The starting design is a 64-residue minibinder against pyridoxamine 5'-phosphate oxidase from Alphaproteobacteria.

Starting design: DEYEEYFFPETPKSLLWNLLVDFGYLPSYPRYSREDKRELERLAERIQRGDFDAFSEFFDVLMR

Target: MKNPFKKFDNWFAYAKKKCAEDHTAFALATIDSKSQPHCRVVLLKKITKDGFVFFTNLNSNKGKHFLKNNKLAMCFYWHSIDRQIRIIGKGTLIKRKQSDKYFSTRLRGSQIGAWASDQSTNLKSRDQLVKKVDFYKKKYEGKKVPRPDYWQGIKIIPDEFEFWRQGKFRLHNRKLFYLESNSWKLKKLSP

Computed backbone of the complex, before any changes:
């Protein structure tokens, strides 16, 4: 099979059924302005025909990195089923209307949480977080909670997939798909 | 609408994970005991039902 999106869908469905951990969680790699890589876990929210969507606060470190350098990497590590999927690609913002539609489907507690949270990394006291929740709870009381302008979806458009799984006698199976002249090529990698 | 049809539905596990990620915590990080994780799940469910007083207790568990 030469379509890595179909293979991804098959592995993702398998992970949904068998994986003990949250199968949507992946490590996201970003590059800062000094070419230093950074990594953290985010949650996959959508698979499209050409990409993978997650949401973030663009004022966070990962958001600031992305706005300066759109090269991204993803690693799904499903340790309970001995599988990994590694993806290299570039990010692009989804349309604001798409982000609005997703945000409107979140329950009100999650919407207030998105306003009250500060992913720009400063350590917050408990009292500061409680005050932020109370502020936004009151601000939007009796109203629909709008999406924060900085809270947006990013679609990662892949140009490489690596599928890794535990093989017999610890001989790992590694398959690399890479994009060449708008066609997906496949090669097997050494363990 | 097509966007809503393509987004993964929320589950009780994803409710907790959405809050953890939004507040900058690592959902897969194993520093929480099994008891603490269950308590966080119950508190996340209260928050999702609109009991926002549960945020205070939620932060208490996160910051243990």
């Amino acid at each position: 099979m030469k379509n890595p999106f179909k293979k991804f869908d098959n592995w993702f469905a398998y992970a949904k059924k068998k994986c003990a951990e949250d199968h949507t969680a992946f490590a996201l790699a970003t590059i800062d302005s000094k070419s230093q890589p950074h990594c953290r876990v985010v949650l996959l929210k959508k698979i499209t025909k050409d990409g993978f969507v997650f949401f973030t606060n663009l004022n966070s470190n990962k958001g600031k990195h992305f706005l300066k350098n759109n090269k991204l990497a993803m690693c799904f590590y499903w340790h309970s089923i001995d599988r990994q999927i590694r993806i290299i690609g570039k990010g692009t913002l989804i349309k604001r209307k798409q982000s609005d539609k997703y945000f409107s489907t979140r329950l009100r507690g999650s919407q207030i949480g998105a306003w009250a949270s500060d992913q720009s990394t400063n350590l917050k006291s408990r009292d500061q977080l409680v005050k932020k929740v109370d502020f936004y709870k009151k601000k939007y009381e009796g109203k629909k909670v709008p999406r924060p302008d900085y809270w947006q979806g990013i679609k990662i458009i892949p140009d490489e997939f690596e599928f890794w799984r535990q093989g017999k006698f610890r001989l790992h199976n590694r398959k690399l798909f890479y994009l060449e002249s708008n066609s997906w090529k496949l090669k097997k990698l050494s363990p | 609408d097509e966007y809503e049809e393509y987004f993964f539905p929320e589950t009780p596990k994803s409710l907790l994970w959405n809050l953890l990620v939004d507040f900058g915590y690592l959902p897969s990080y194993p520093r929480y005991s099994r008891e603490d994780k269950r308590e966080l799940e119950r508190l996340a469910e209260r928050i999702q039902r609109g009991d926002f007083d549960a945020f205070s207790e939620f932060f208490d568990v996160l910051m243990r």

All structures and binding effects described here are computed predictions, with nothing measured.

The binder's opening loop lays Phe7 and Phe8 against the target strand around Lys45. In binder helix 1, Asp22 forms a salt bridge with target Arg106, and Phe23 rests against target Gly113 and Ala116. Binder helix 4 lies along the target helix running from Arg126 to Lys137.

## Round 1

What does Val21Tyr/Phe55Ala do to the starting design?

Result: Predicted binding is weaker, so the start remains the running best. Binder Val21 originally touches target Leu43, and binder Phe55 touches target Val133. The variant cannot be placed reliably. A bulky tyrosine may fit poorly, or alanine may leave Val133 uncovered.

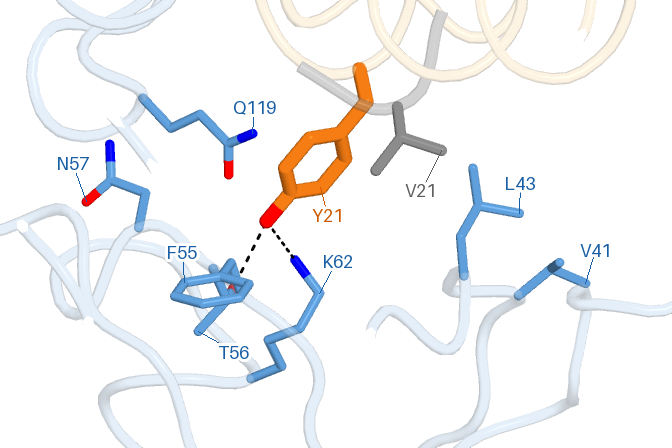
Val21Tyr is shown near target Val41, Leu43 and Lys62, with the old side chain gray, the new one orange and target residues blue. The close-ups each come from a single predicted structure, whose polar contacts are dashed; the text goes by what most predictions agree on, which may be fewer bonds.

## Round 2

How does Tyr3Glu/Lys13Asn/Asp22His fare?

Result: Predicted affinity falls, and the mutations are dropped. Binder Tyr3 and Lys13 have little or no target contact, whereas binder Asp22 pairs with target Arg106 and makes backbone hydrogen bonds to target Ser117 and Gln119. The new pose is uncertain, but losing that negative charge is a plausible cause.

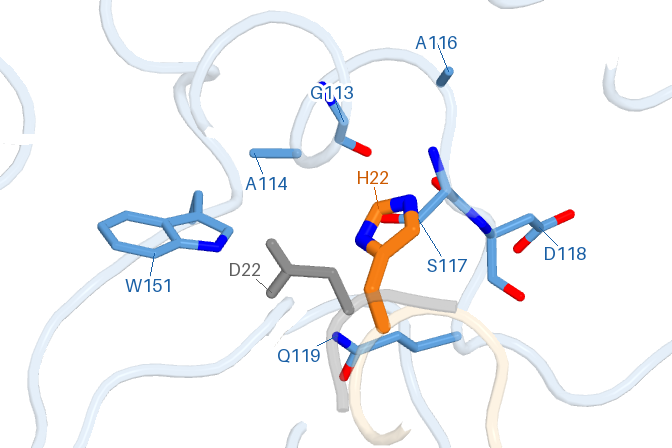
Asp22His is overlaid on the earlier pose beside target Ala114, Ser117 and Gln119.

## Round 3

What follows from Tyr3Gln/Asp22Ser?

Result: The pair is predicted to diminish binding and is not kept. No dependable pose emerges. Serine can hydrogen-bond but cannot replace the salt bridge to target Arg106, again suggesting that charge matters at binder position 22.

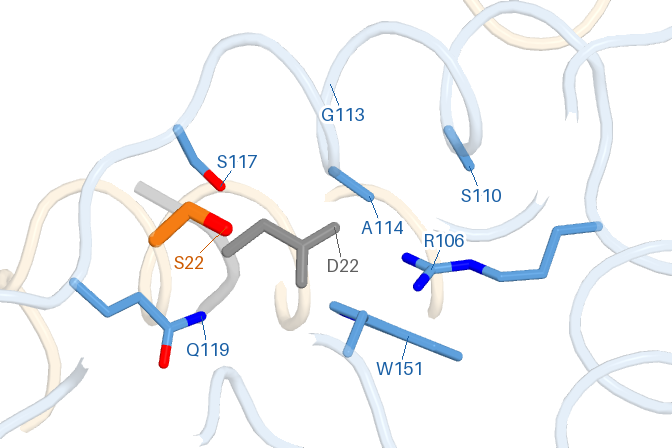
Asp22Ser is laid onto the earlier pose near target Arg106, Ser117 and Gln119.

## Round 4

How does Phe7Tyr/Asp22Glu compare with the running best?

Result: Predicted binding is stronger, and this becomes the running best. Binder Glu22 keeps the salt bridge to target Arg106 and now touches target Ala114, hydrogen-bonding to its backbone in place of the earlier bonds to target Ser117 and Gln119. Binder Tyr7 stays against target Lys46, Phe55 and Tyr102, while binder Leu26 replaces Pro27 against target Val41. The longer acid may fit better, though neither mutation is tested alone.

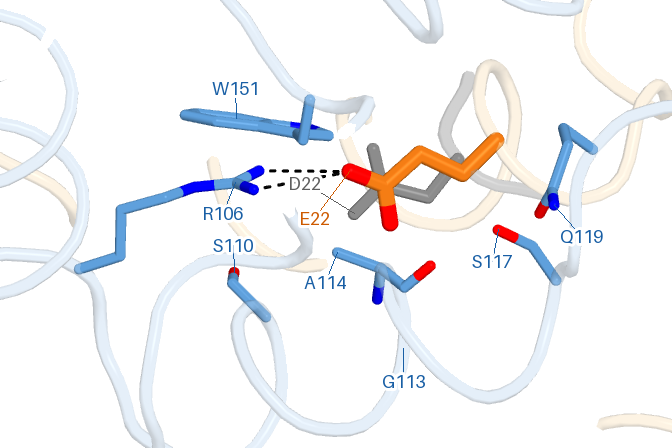
Asp22Glu appears with target Arg106, Ala114 and Trp151.

## Round 5

What is the effect of Asp1Glu/Tyr3Asp/Phe23Tyr?

Result: Predicted affinity is about unchanged, and the running best stands. Binder Tyr23 retains target Leu129 but loses target Gly113, Ala116 and Ser117, and binder position 1 loses its salt bridge to target Lys49. New contacts from binder Lys13 and Asn18 may compensate.

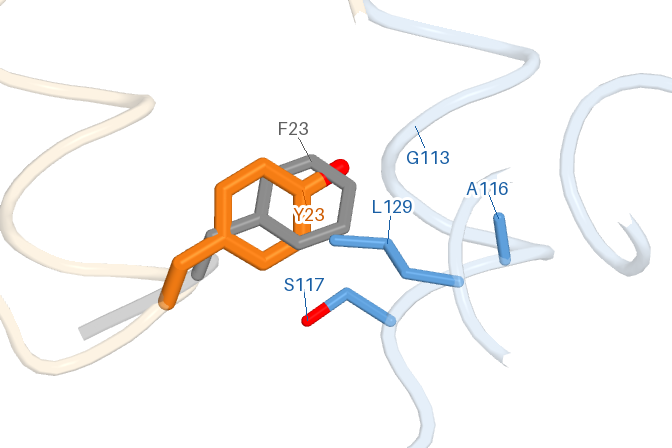
Phe23Tyr is drawn among target Gly113, Ala116, Ser117 and Leu129.

## Round 6

What happens with Glu22Asn/Phe55Asn?

Result: Predicted binding is far weaker, and both mutations are discarded. The binder gives up the acid facing target Arg106 and the ring covering target Val133. Neutral, polar asparagine probably replaces neither, though there is no trustworthy pose to inspect.

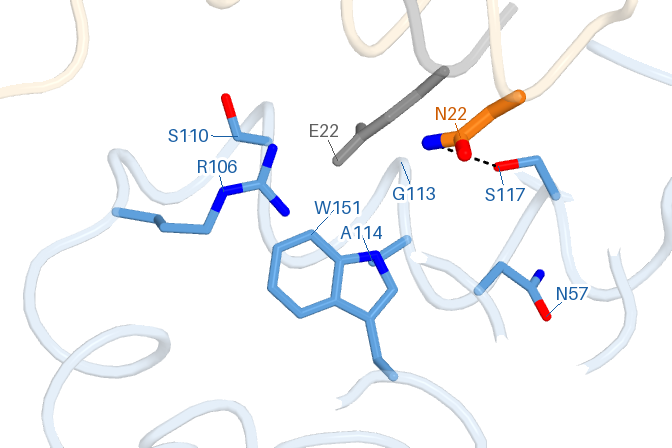
Glu22Asn is shown with target Arg106, Ala114 and Ser117.

## Round 7

Does Tyr3Asp/Asn18Asp change predicted binding?

Result: The pair is predicted to be harmless but offers no gain, so it is not kept. Binder position 18 trades a hydrogen bond to target Lys45 for salt bridges with target Lys45 and Arg106. Losses elsewhere may offset these, including the contacts of binder Asp1 and Tyr3 with target Lys49.

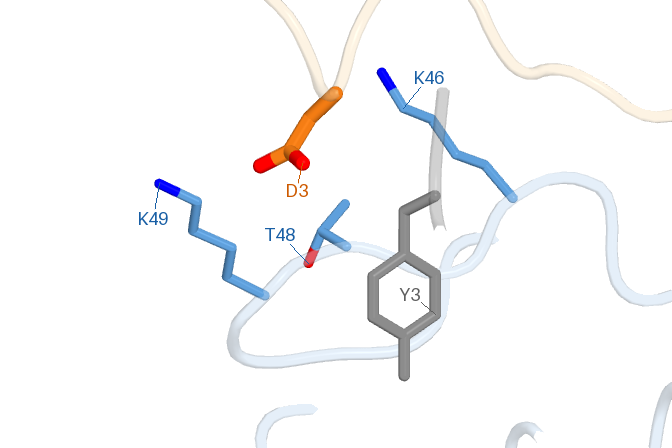
Tyr3Asp appears near target Lys46, Thr48 and Lys49, with the old binder laid onto the new pose.

## Round 8

What does Asp60Ala/Met63Arg do?

Result: Predicted affinity falls, leaving the running best in place. Beforehand, binder Asp60 forms a salt bridge with target Arg126, and binder Met63 lies against that same arginine. The variant's placement is uncertain, but removing an acid and adding a positive charge here could turn attraction into repulsion.

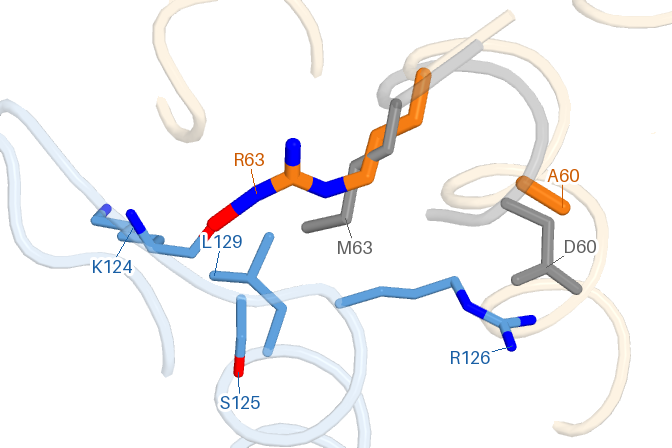
Asp60Ala/Met63Arg is shown beside target Ser125, Arg126 and Leu129.

## Round 9

How does the design respond to Asp53Ala/Phe59Glu?

Result: The pair is predicted to be very harmful and is dropped. Binder Asp53 only grazes target Lys137, whereas binder Phe59 covers target Leu129, Val130 and Val133. No reliable pose is found, but putting a charge against that hydrophobic patch seems the likelier problem.

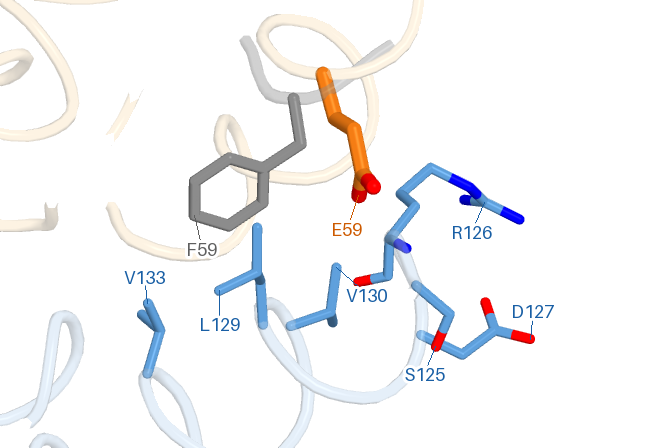
Phe59Glu is overlaid on the earlier pose near target Leu129, Val130 and Val133.

## Round 10

What comes of Glu2Tyr/Leu19Gln?

Result: Predicted affinity falls sharply, and the running best stays. Binder Glu2 has no lasting target contact, binder Leu19 only brushes target Gly109 and Gly113, and the variant has no settled pose. The contacts do not explain the loss, although Leu19 might support the binder's own fold.

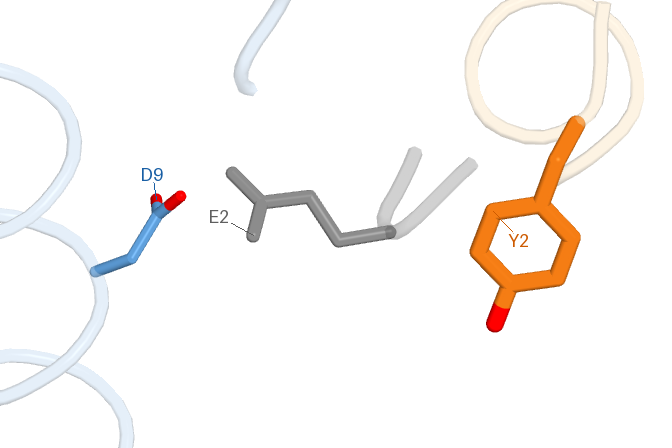
Glu2Tyr is laid onto the earlier pose with target Asp9.

## Round 11

How does Trp17Met/Val21Gln/Ser56Ala fare?

Result: The set is predicted to boost binding and is carried forward. Binder Gln21 keeps contact with target Leu43, hydrogen-bonds to its backbone and reaches target Val42. Binder Met17 still touches target Asp22, while binder Ala56 gives up a hydrogen bond to target Arg126. Binder Glu22 also gains hydrogen bonds to target Ser117 and Trp151. An amide that satisfies the strand's backbone may help, but the gain belongs to the whole set.

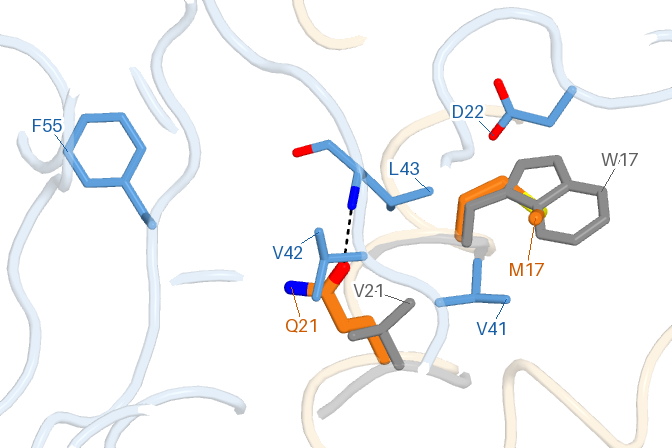
Trp17Met/Val21Gln is drawn with target Asp22, Val42 and Leu43.

## Round 12

What is the effect of Tyr6Asp/Leu15Met?

Result: Predicted affinity rises, giving a new running best. Binder position 6 only skims target Lys46 before and after, and binder Met15 keeps target Leu107 but loses target Ser110. Binder Tyr7 gains contact with target Lys45, while binder Glu5 and Glu10 lose salt bridges. An acid may suit the nearby lysines, but the contacts offer no clear explanation.

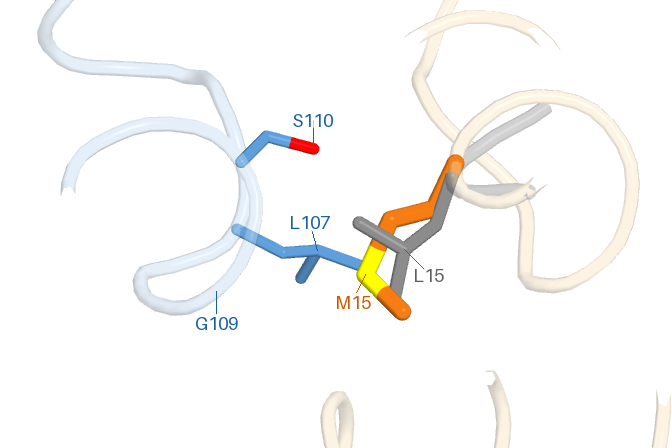
Leu15Met appears beside target Leu107, Gly109 and Ser110.

## Round 13

What happens with Tyr7Arg/Gln21Arg?

Result: Predicted binding is much weaker, and neither mutation is kept. Binder Arg7 abandons the ring's contacts with target Lys45, Lys46, Phe55 and Tyr102. Binder Arg21 hydrogen-bonds to target Gln119 but sits near the like charge of target Lys62. Binder Phe8 also loses its backbone bond to target Lys45, and binder Glu22 its salt bridge. Added positive charge probably suits this basic surface poorly.

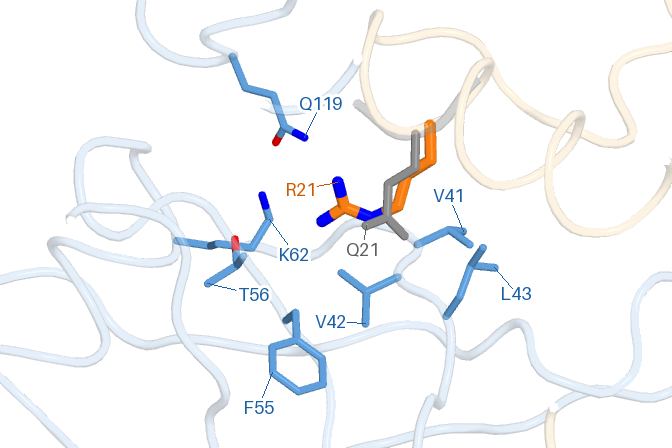
Gln21Arg is shown among target Leu43, Lys62 and Gln119.

## Round 14

How does Asn18Ser/Gln48Ala compare?

Result: The pair is predicted to be helpful and joins the running best. Binder Ser18 preserves the hydrogen bond to target Lys45 but no longer leans on target Arg106, and binder Ala48 largely withdraws from target Leu107. Binder Glu10 regains its salt bridge to target Arg106, and binder Met15 adds target Gly109 and Ser110, although binder Gln21 and Glu22 lose some contacts. The smaller side chains may give their neighbors room to settle.

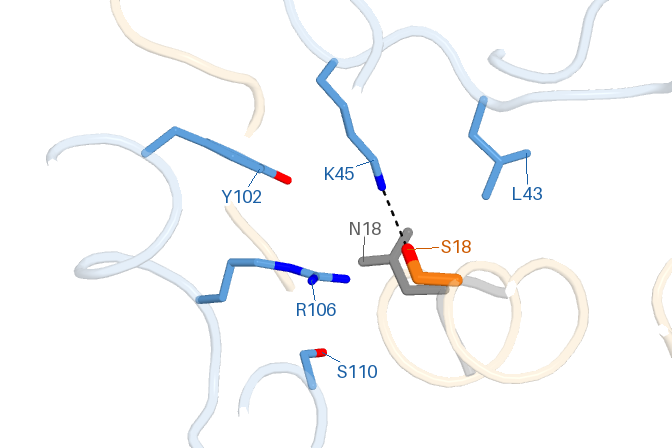
Asn18Ser is drawn near target Lys45, Tyr102 and Arg106.

## Round 15

What does Tyr3Leu/Glu4Ser/Glu41Val do?

Result: Predicted affinity falls steeply, and the set is dropped. Binder Ser4 loses the glutamate's salt bridge to target Lys46 and its contact with target Thr48, and binder Leu26 leaves target Val41. Binder positions 3 and 41 have no persistent target contact in either design. The lost salt bridge may matter, though valine could also unsettle binder helix 3.

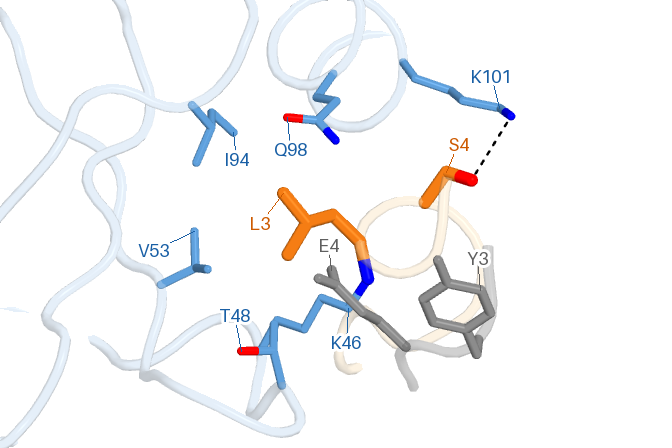
Tyr3Leu/Glu4Ser appears near target Lys46, Thr48 and Lys101, with the old binder laid onto the new pose.

## Round 16

What follows from Asp1Met/Tyr3Leu/Pro9Arg?

Result: Predicted binding is about the same, so the running best stands. Binder position 1 loses a salt bridge to target Lys101, binder Leu3 merely grazes target Asp9, and binder position 9 still makes no steady contact. Tyr3Leu is tolerated here, which hints that the other mutations account for the loss in round 15.

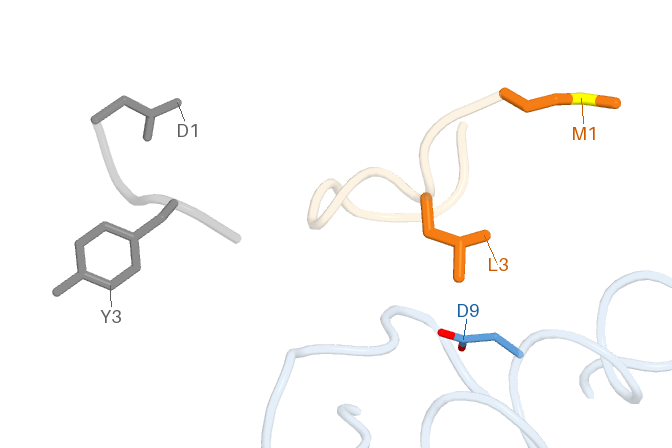
Asp1Met/Tyr3Leu is shown with target Asp9, with the old binder laid onto the new pose.

## The overall best

The best design comes from round 14 and carries Tyr6Asp/Phe7Tyr/Leu15Met/Trp17Met/Asn18Ser/Val21Gln/Asp22Glu/Gln48Ala/Ser56Ala. Its predicted binding is far stronger than the start's, and its interface is modelled with confidence.

Final design: DEYEEDYFPETPKSMLMSLLQEFGYLPSYPRYSREDKRELERLAERIARGDFDAFAEFFDVLMR

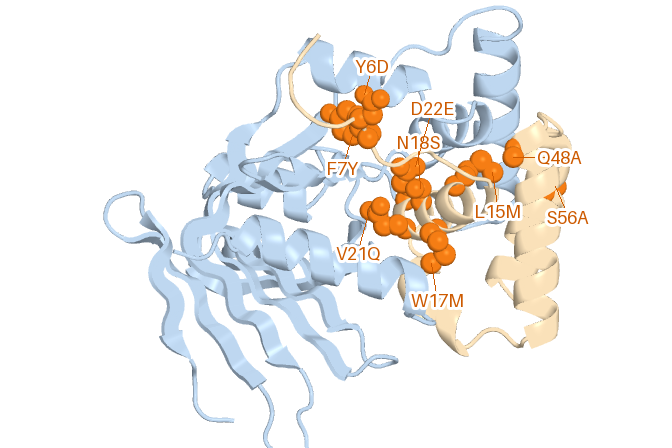
The final complex shows the target in pale blue and the binder in pale orange, with side chains that differ from the start as orange spheres.

## What this target wants

Since every round combines mutations, preferences at single positions are inferences. The predictions most consistently favor an acid at binder position 22, facing target Arg106. Glutamate is in the best design, while every variant with histidine, serine or asparagine there has weaker predicted binding. Binder Glu4, Glu10 and Asp60 extend the pattern, pairing with target Lys46, Arg106 and Arg126 respectively.

The predictions also favor keeping aromatic rings at binder positions 7 and 8 against the target's Lys45 strand, and at binder positions 23, 52, 55 and 59 against its helices, notably around target Leu129 and Val133. In binder helix 1, they are consistent with a hydrophobic side chain at 15, a small hydrogen-bonding one at 18, leucine at 19 and a neutral amide at 21.

They argue against putting arginine near target Lys45, Lys62 or Arg126, removing the binder's acids at 4, 22 or 60, and placing polar or charged side chains on the hydrophobic patch around target Val133.